# A nanobody against a DUF1902 protein from Rhodoferax

The surface this nanobody covers on its target, a DUF1902 domain-containing protein from Rhodoferax sp., is made of strands, nearby loops and a helical face, with acidic side chains set among nonpolar ones. Every structure and binding effect described here, however plausible, is a computed prediction and not a measurement.

Target sequence: MYRVGFPGWKIAARAGFPLHLRVAVHHDPEVDVYWATSTDLRGLVVEAKTMDALVNEVQCGIDTLLEDMFPSSAPIQPVTDLRIDRSVCAA

Starting nanobody: QVQLQESGGGLVQAGGSLRLSCAASGHTSSIKIVGWFRQAPGKEREFVGAIFLLSGRTSYADSVKDRFTISRDNAKNTVYLEMNNLKPEDTAVYYCAAMRHYLDDLGNEKYYDYWGQGTQVTVSS

Co-folded model of the target and the binder:
């Protein structure tokens, strides 16, 4: 799979190559909010109260950014690699 | 749909303070980010600052950093802009605007789906 953000990835996307991107997931314990960013896809910054909602916001954010980049093409749906920054499991 | 209404504008002397409100109504659960913009006479509209409604995180333009504070009250669906140490160059119509989608290009007006009508702030020298 071709990584979003690598040189030529937009050409690969237009040619229909399978894409993937990495998304870092964080939790802010003071406000109990999950948030996610991606160094592969600049401009992706999302927040949610639950992991289920965060996954949805990540997908919506990716779709929004890709539609802005590829406005006349069929939706591009890359495989998302979620990397979770977790606190130590409490006993 | 979402409606935004600014209030709290008026005339204030230089060095003074003013608090603007942006009240949201309608489908308010759909908005993620509220931004403040301003337009002085004869100038292009410029970004002032924004707040992420869920976390309360804020970002500010350099020209207002340390003088302006954005806060929110999610129970009232209201965002505030507290303006301190006001200068004559802060004179403008102030607009609030809302994004339905998360994006970090906070100063780019094209990403804001809803806009208020604006409230006039005048700072006398």
């Amino acid at each position: 799979m071709y990584r979003v953000g690598f040189p030529g990835w937009k050409i690969a996307a237009r040619a229909g190559f399978p894409l993937h991107l990495r998304v870092a997931v964080h939790h802010d314990p003071e406000v109990d909010v999950y948030w996610a960013t991606s160094t592969d896809l600049r401009g992706l910054v999302v927040e949610a109260k639950t992991m289920d909602a965060l996954v949805n916001e990540v997908q919506c954010g990716i779709d929004t950014l890709l539609e802005d980049m590829f406005p006349s093409s069929a939706p591009i749906q890359p495989v998302t690699d979620l990397r979770i920054d977790r606190s130590v499991c409490a006993a | 749909q979402v409606q935004l209404q600014e209030s709290g504008g008026g005339l204030v002397q230089a060095g003074g303070s003013l608090r603007l409100s942006c009240a949201a109504s309608g489908h308010t659960s759909s908005i993620k980010i509220v931004g403040w913009f301003r337009q002085a006479p004869g100038k292009e509209r410029e970004f002032v600052g924004a707040i992420f409604l869920l976390s309360g995180r804020t970002s500010y333009a350099d020209s207002v950093k340390d003088r302006f504070t954005i806060s929110r009250d999610n129970a009232k669906n209201t965002v505030y802009l507290e303006m301190n140490n006001l200068k004559p160059e802060d004179t403008a119509v102030y607009y609030c605007a809302a994004m339905r989608h998360y994006l970090d290009d906070l100063g780019n007006e094209k990403y804001y789906d809803y806009w208020g009508q604006g409230t006039q702030v005048t700072v006398s020298s």

Numbering runs sequentially along each chain and follows no antibody scheme. At the outset, the binder's CDR2 lies against the target's V33 and its stretch from V45 to K49. CDR1 pairs K32 with the target's helical E57, while CDR3 extends from the target's G43 loop to its helical L65 and D68. Each variant is made from the incumbent, the best design so far, and judged against it. All mutations are in the binder.

## 1. S55->K

S55, in CDR2, hydrogen-bonds to the target's E47, using its backbone as well as its side chain. Basically, S55->K pushes predicted binding downward, and serine stays. The variant has no reliable modelled pose, so the cause is unclear, but a positive charge near this glutamate is apparently not enough.

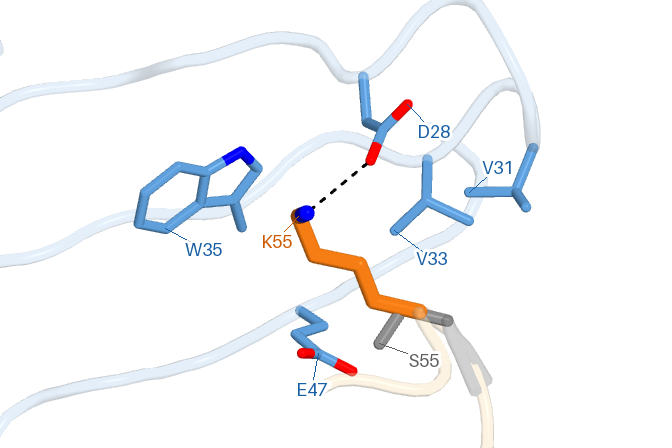
S55->K with target D28, V31, V33, W35 and E47, showing the old side chain in gray, the new one in orange and target residues in blue. Throughout, dashed lines are the polar contacts of just the one model drawn; the text follows the consensus of the predictions, so the two can differ.

## 2. S55->R

The same serine, hydrogen-bonded to target E47, now becomes arginine. S55->R on the target: probable improvement in predicted binding, and the variant becomes the incumbent.

R55 keeps the backbone hydrogen bond, forms a salt bridge with target D28 and lies against V33, W35 and E47. The binder's R57 meanwhile loses its salt bridge to target E47. Arginine's flat guanidinium group can both pair with a carboxylate and rest on nonpolar surface, which may explain why it succeeds where lysine does not.

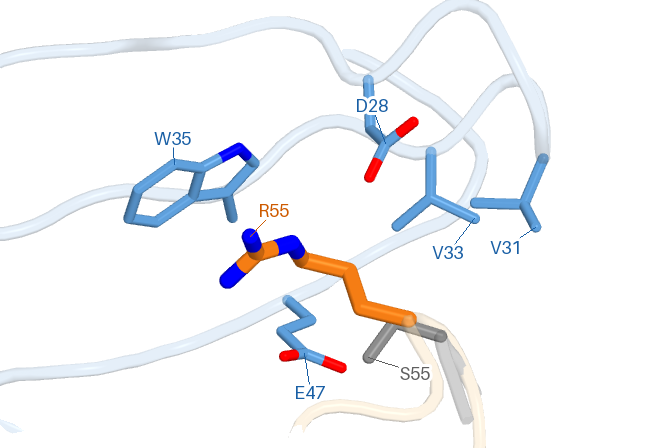
S55->R with target D28, V31, V33, W35 and E47.

## 3. K32->N/F52->K/L54->W/R55->L

K32 pairs with target E57. In CDR2, F52 rests on target V45 and E47, L54 on V33 and E47 through K49, and R55 spans D28, V33, W35 and E47. All told, this variant is predicted to bind the target far more weakly, and it is dropped. No dependable pose emerges. Two salt-bridging residues are removed and two nonpolar contacts altered together, so the blame cannot be apportioned.

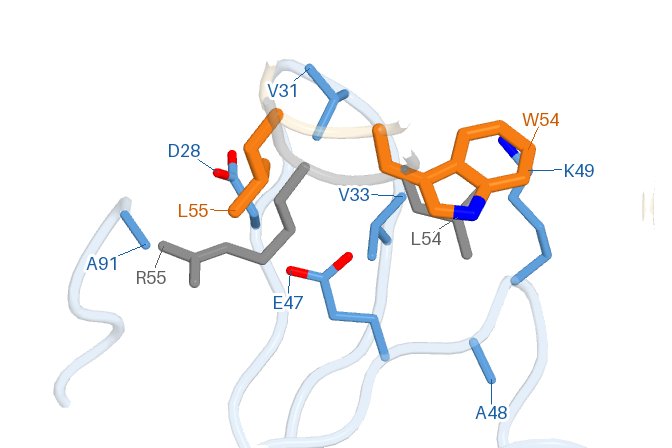
R55->L and L54->W with target D28, V31, V33, E47, A48, K49 and A91.

## 4. Y102->R

Y102, in CDR3, lies across target V45, V46, E47 and E57 and hydrogen-bonds to the backbone of E47. Relative to the incumbent, Y102->R makes the nanobody a far poorer predicted binder, and tyrosine is retained. The variant cannot be placed with confidence. Despite the nearby glutamates, this site probably needs a ring against its valines more than it needs a charge.

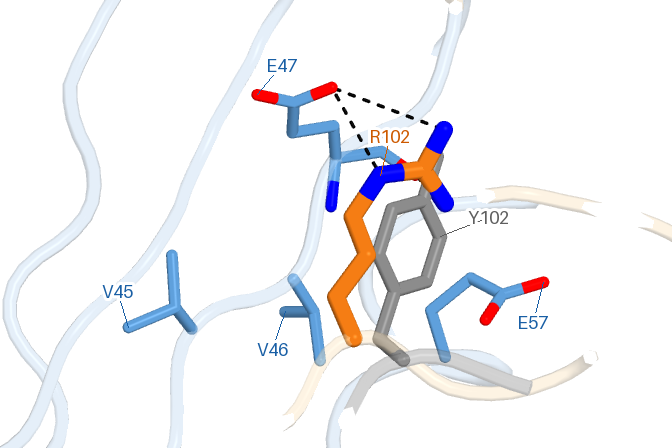
Y102->R with target V45, V46, E47 and E57.

## 5. H101->N

H101, also in CDR3, makes no consistent contact with the target. The H101->N variant is expected to engage the target about as strongly as the incumbent, which stands. Asparagine finds no steady partner either, consistent with a position that contributes little in this design.

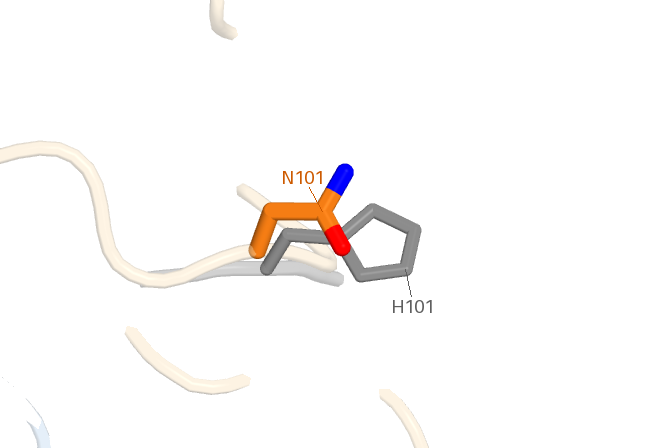
H101->N, with no target residue near enough to be drawn.

## 6. Y102->H

Y102 covers target V45 through E47, touches E57 and bonds to the E47 backbone. Once Y102->H is made, the predicted interaction is undermined, and the mutation is set aside.

Histidine still lies on target V45, V46 and E47, but it hydrogen-bonds to E57 in place of the E47 backbone. Keeping a ring probably explains why it costs less than arginine, while its shorter reach may explain the missing backbone bond.

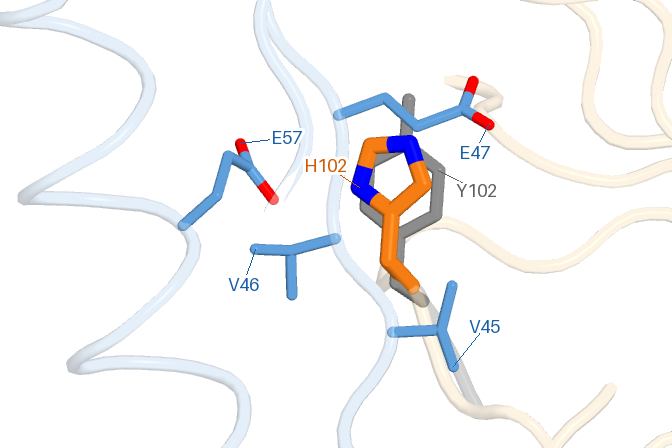
Y102->H with target V45, V46, E47 and E57.

## 7. R57->L/Y102->H/D104->Q/Y111->M

R57, in CDR2, only grazes target V45. In CDR3, Y102 covers the target's V45 to E47 stretch and E57, D104 rests on G43 and V45, and Y111 touches and hydrogen-bonds to D68. Basically, these mutations push predicted binding steeply downward, and none is kept. No trustworthy pose results. Y102->H alone is less damaging, so at least one of the other three probably adds to the loss.

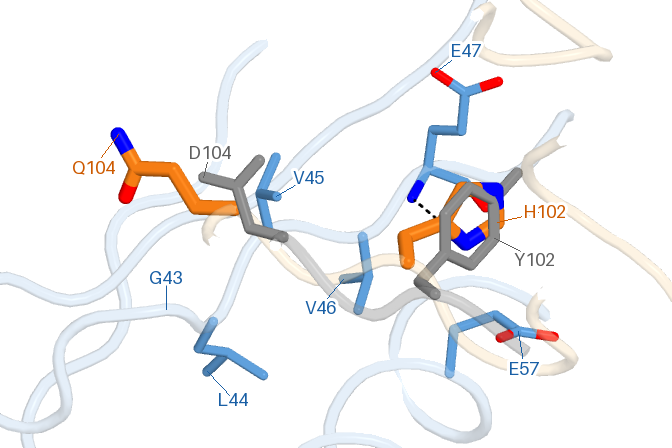
Y102->H and D104->Q with target G43, L44, V45, V46, E47 and E57.

## 8. Y111->D

Y111 leans on the target's helical D68 and hydrogen-bonds to it. Y111->D on the target: probable severe impairment of predicted binding, so the incumbent holds. With no secure pose to inspect, the likely explanation is that a hydrogen-bond donor gives way to a carboxylate, which would repel target D68.

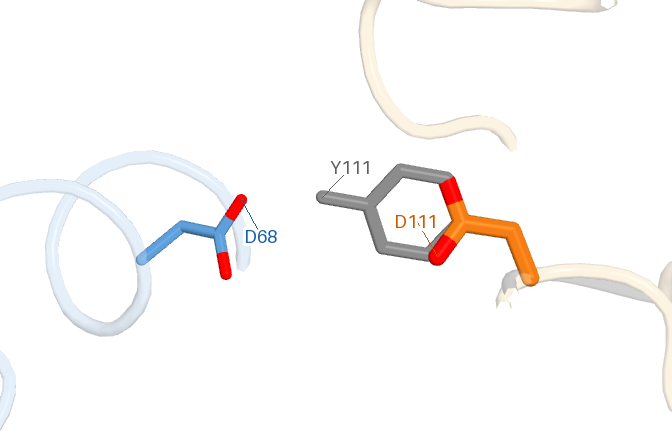
Y111->D with target D68, the variant being laid onto the earlier design's pose.

## 9. D104->R

D104 sits against target G43 and V45. All told, the D104->R variant is predicted to bind more weakly, and aspartate remains. Arginine keeps the contact with target G43, loses V45 and gains no salt bridge. A short side chain seems better suited to this loop, although size and charge change together here.

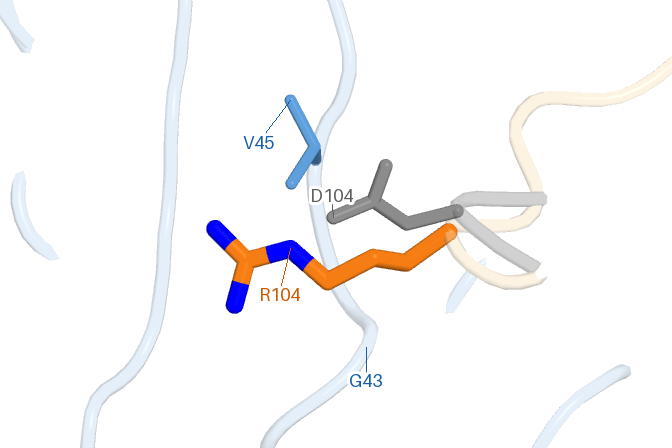
D104->R with target G43 and V45.

## 10. L103->W

L103, in CDR3, contacts the target's helical T64 and L65. Relative to the incumbent, L103->W makes the nanobody a better predicted binder, and it is carried forward alongside R55.

Tryptophan keeps both contacts and reaches target D68, about one helical turn farther along. The broad indole probably buries more of the helix face than leucine can. The binder's Y102 loses its contact with target E57, a cost that is apparently outweighed.

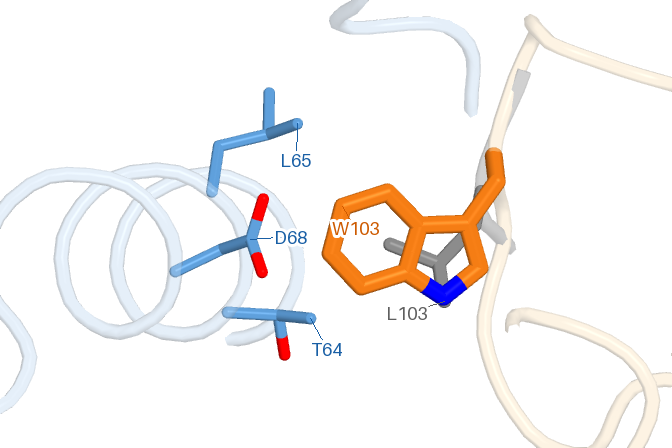
L103->W with target T64, L65 and D68.

## 11. Y102->Q

Y102 now rests on target V45, V46 and E47, still bonded to the E47 backbone. The Y102->Q variant is expected to engage the target far less strongly than the incumbent and is discarded. Its pose is uncertain. Glutamine can donate hydrogen bonds, but it presumably cannot replace the broad, rigid face of a ring.

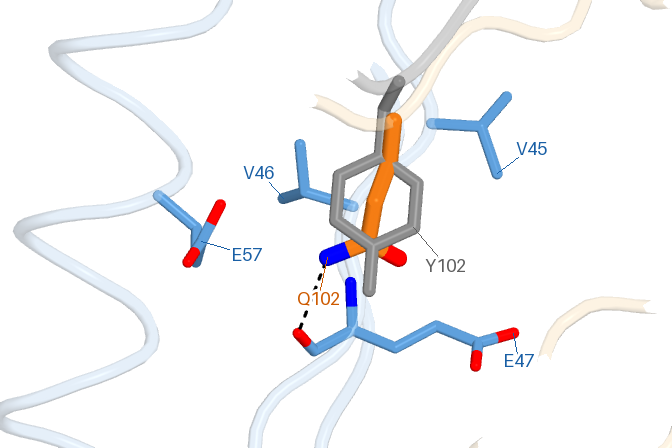
Y102->Q with target V45, V46, E47 and E57.

## 12. F52->G

F52 lays its ring against target V45 and E47. Once F52->G is made, the predicted interaction is badly undermined, so phenylalanine stays. No convincing pose is found. Glycine would leave that surface uncovered and may also loosen CDR2, which carries L54 and R55.

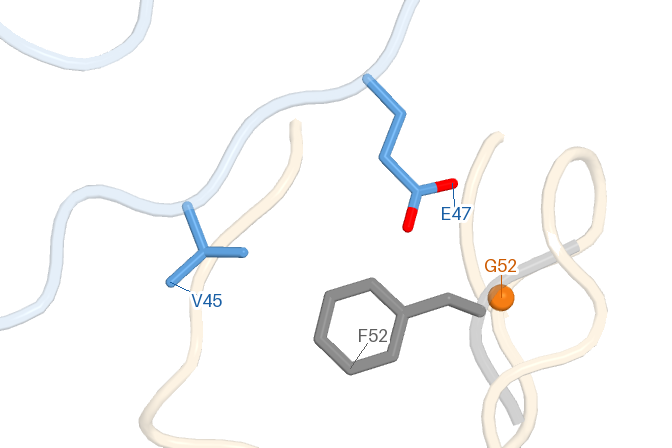
F52->G with target V45 and E47.

## 13. Y102->P

Y102 supplies both cover for target V45 through E47 and a bond to the E47 backbone. Basically, Y102->P drives predicted binding far downward, and it is not adopted. The complex cannot be modelled reliably. Proline's small aliphatic ring offers neither tyrosine's reach nor a hydrogen-bond donor, and it may distort CDR3.

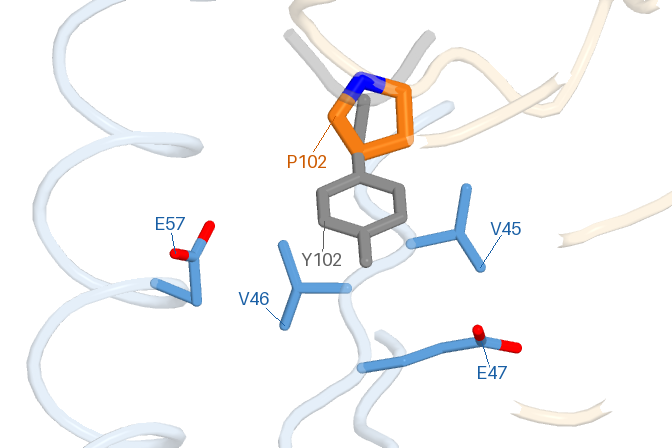
Y102->P with target V45, V46, E47 and E57.

## 14. H101->T

In the present incumbent, H101 just brushes target T64. H101->T on the target: probably a wash for predicted binding, so the incumbent is unchanged. Threonine makes the same marginal contact. Together with the asparagine result, this suggests a peripheral position that tolerates small polar residues.

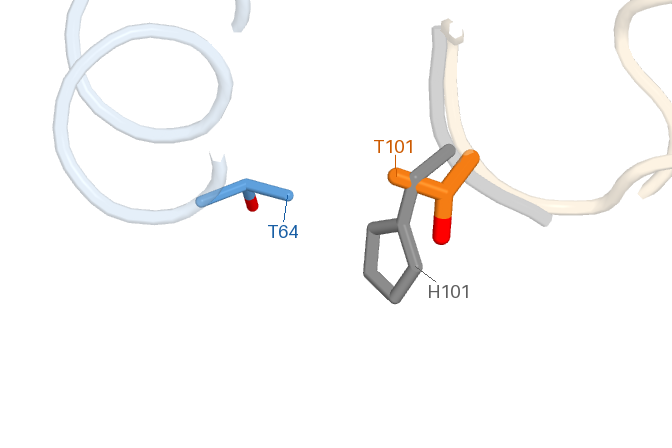
H101->T with target T64.

## 15. R55->H

R55 pairs with target D28, lies on V33, W35 and E47, and bonds to E47 through its backbone. All told, the R55->H variant is predicted to bind much more weakly, and arginine is kept. The pose is unresolved. Histidine is flat but shorter and mostly uncharged, so it probably cannot combine this packing with a salt bridge.

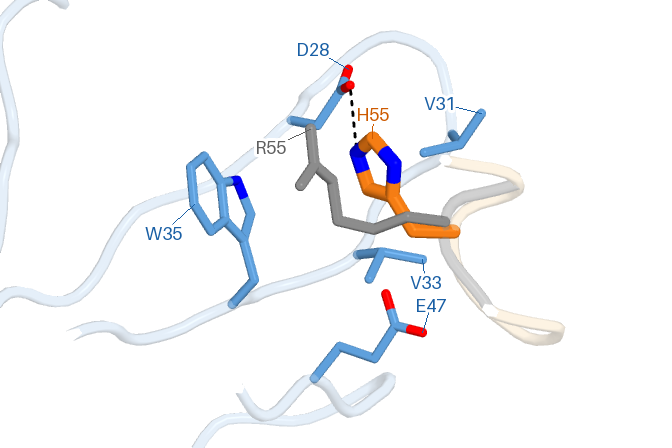
R55->H with target D28, V31, V33, W35 and E47.

## 16. R55->L

Leucine now replaces the arginine that links target D28, V33, W35 and E47. Relative to the incumbent, R55->L yields a much poorer predicted binder and is rejected. Again there is no firm pose. Leucine might suit the target's V33 and W35, but it offers nothing to the carboxylates. This mutation alone could account for the loss in variant 3, though that does not clear its companions.

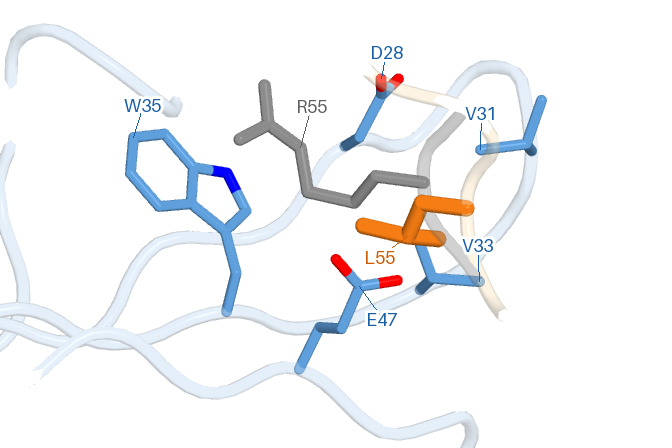
R55->L with target D28, V31, V33, W35 and E47.

## 17. Y102->G

Glycine removes the side chain that covers target V45 through E47 and bonds to the E47 backbone. The Y102->G variant is expected to engage the target far less strongly than the incumbent, which remains in place.

G102 makes a backbone-to-backbone hydrogen bond with target V45. The binder's D104 makes another with target G43, which W103 now touches too. However, W103 loses target D68, and R55 loses its salt bridge to target D28. The loop appears to resettle, and its new backbone bonds seem unable to compensate for the missing ring and contacts.

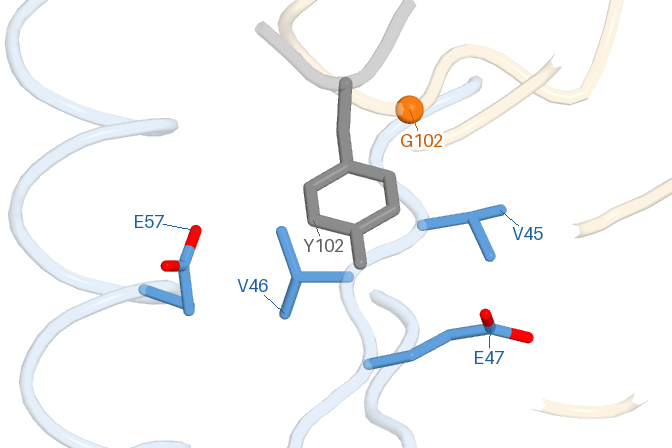
Y102->G with target V45, V46, E47 and E57.

## 18. K32->N/F52->D/Y102->V/Y111->F

K32 pairs with target E57, F52 and Y102 both rest on V45 and E47, and Y111 hydrogen-bonds to D68. Once these four mutations are made, the predicted interaction is severely undermined, and all are left behind. No credible pose remains. Losing both rings over the target's V45 and E47 is a plausible cause, as is losing the partners of its E57 and D68, but the effects cannot be separated.

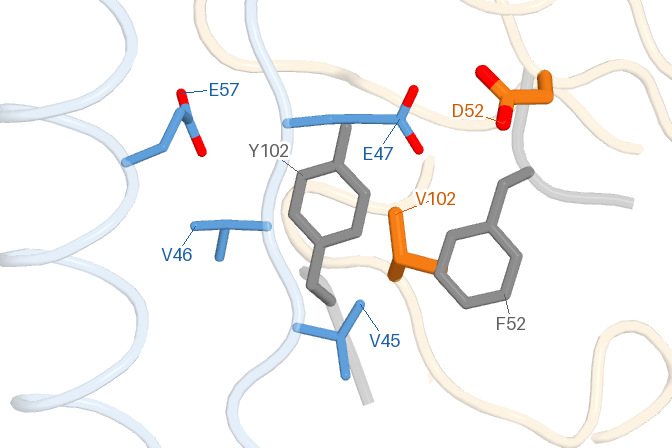
Y102->V and F52->D with target V45, V46, E47 and E57.

## 19. F52->Y/R100->K/H101->N/Y111->K

F52 rests on target V45 and E47. In CDR3, R100 has no lasting target contact, H101 skims T64, and Y111 hydrogen-bonds to D68. Basically, these mutations push predicted binding upward, and the variant becomes the incumbent.

Y52 preserves the ring's contacts, K100 has no steady partner, N101 settles against target T64, and K111 forms a salt bridge with target D68. The binder's R55 loses its bridge to target D28 and pairs with E47 in this design. The charge pair at 111 is an attractive explanation and fits the poor showing of aspartate there. H101->N was neutral in an earlier background, but no variant isolates the source of this gain.

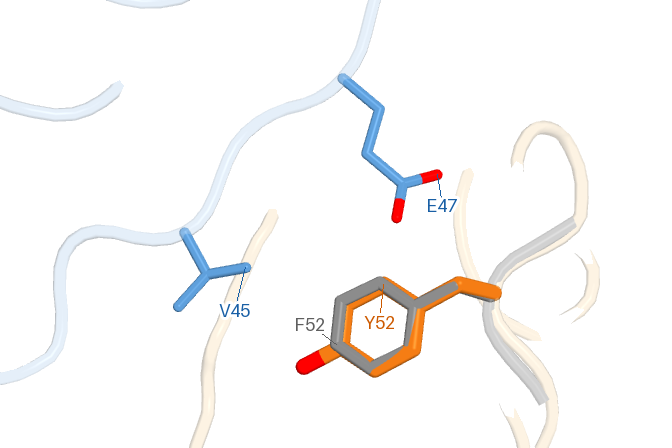
F52->Y with target V45 and E47.

## What the target asks of a binder

The best design overall is variant 19, which differs from the start by F52->Y/S55->R/R100->K/H101->N/L103->W/Y111->K. Its interface is modelled with confidence, and it is predicted to bind far better than the starting nanobody.

Final sequence: QVQLQESGGGLVQAGGSLRLSCAASGHTSSIKIVGWFRQAPGKEREFVGAIYLLRGRTSYADSVKDRFTISRDNAKNTVYLEMNNLKPEDTAVYYCAAMKNYWDDLGNEKKYDYWGQGTQVTVSS

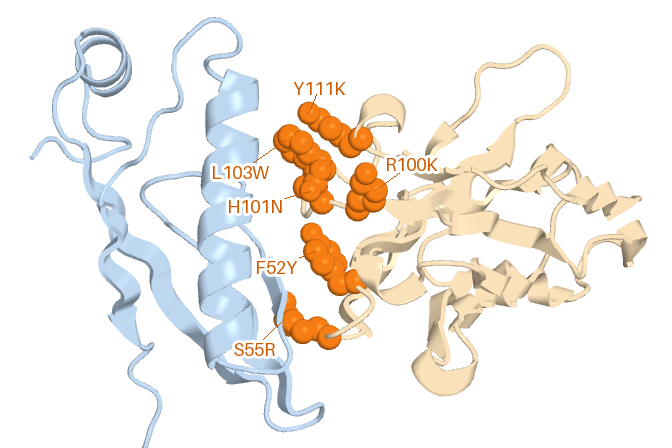
The whole final complex, with the target in pale blue, the binder in pale orange and side chains that differ from the start as orange spheres.

The predictions favor aromatic cover for the target's V45 to E47 stretch. Binder position 52 carries phenylalanine or tyrosine in the leading designs, and position 102 prefers tyrosine, which adds a hydrogen bond to the target backbone, over every replacement tried. At 55 they favor arginine, which packs on target V33 and W35 while pairing with a carboxylate. At 103 they favor tryptophan across the target's helix.

Around this core, binder K32 and K111 meet target E57 and D68, and binder L54 covers target V33 and E47 through K49, though none of these three residues is tested alone. Position 101 accepts histidine, asparagine or threonine, and 104 does better with aspartate than arginine.

The predictions argue against stripping the rings from 52 or 102, putting histidine or leucine at 55, or setting an acid at 111 opposite target D68. They also discourage adding positive charge merely because the target surface is acidic, since lysine at 55 and arginine at 102 or 104 all lower predicted binding. Charge appears to help only where the side chain also fits.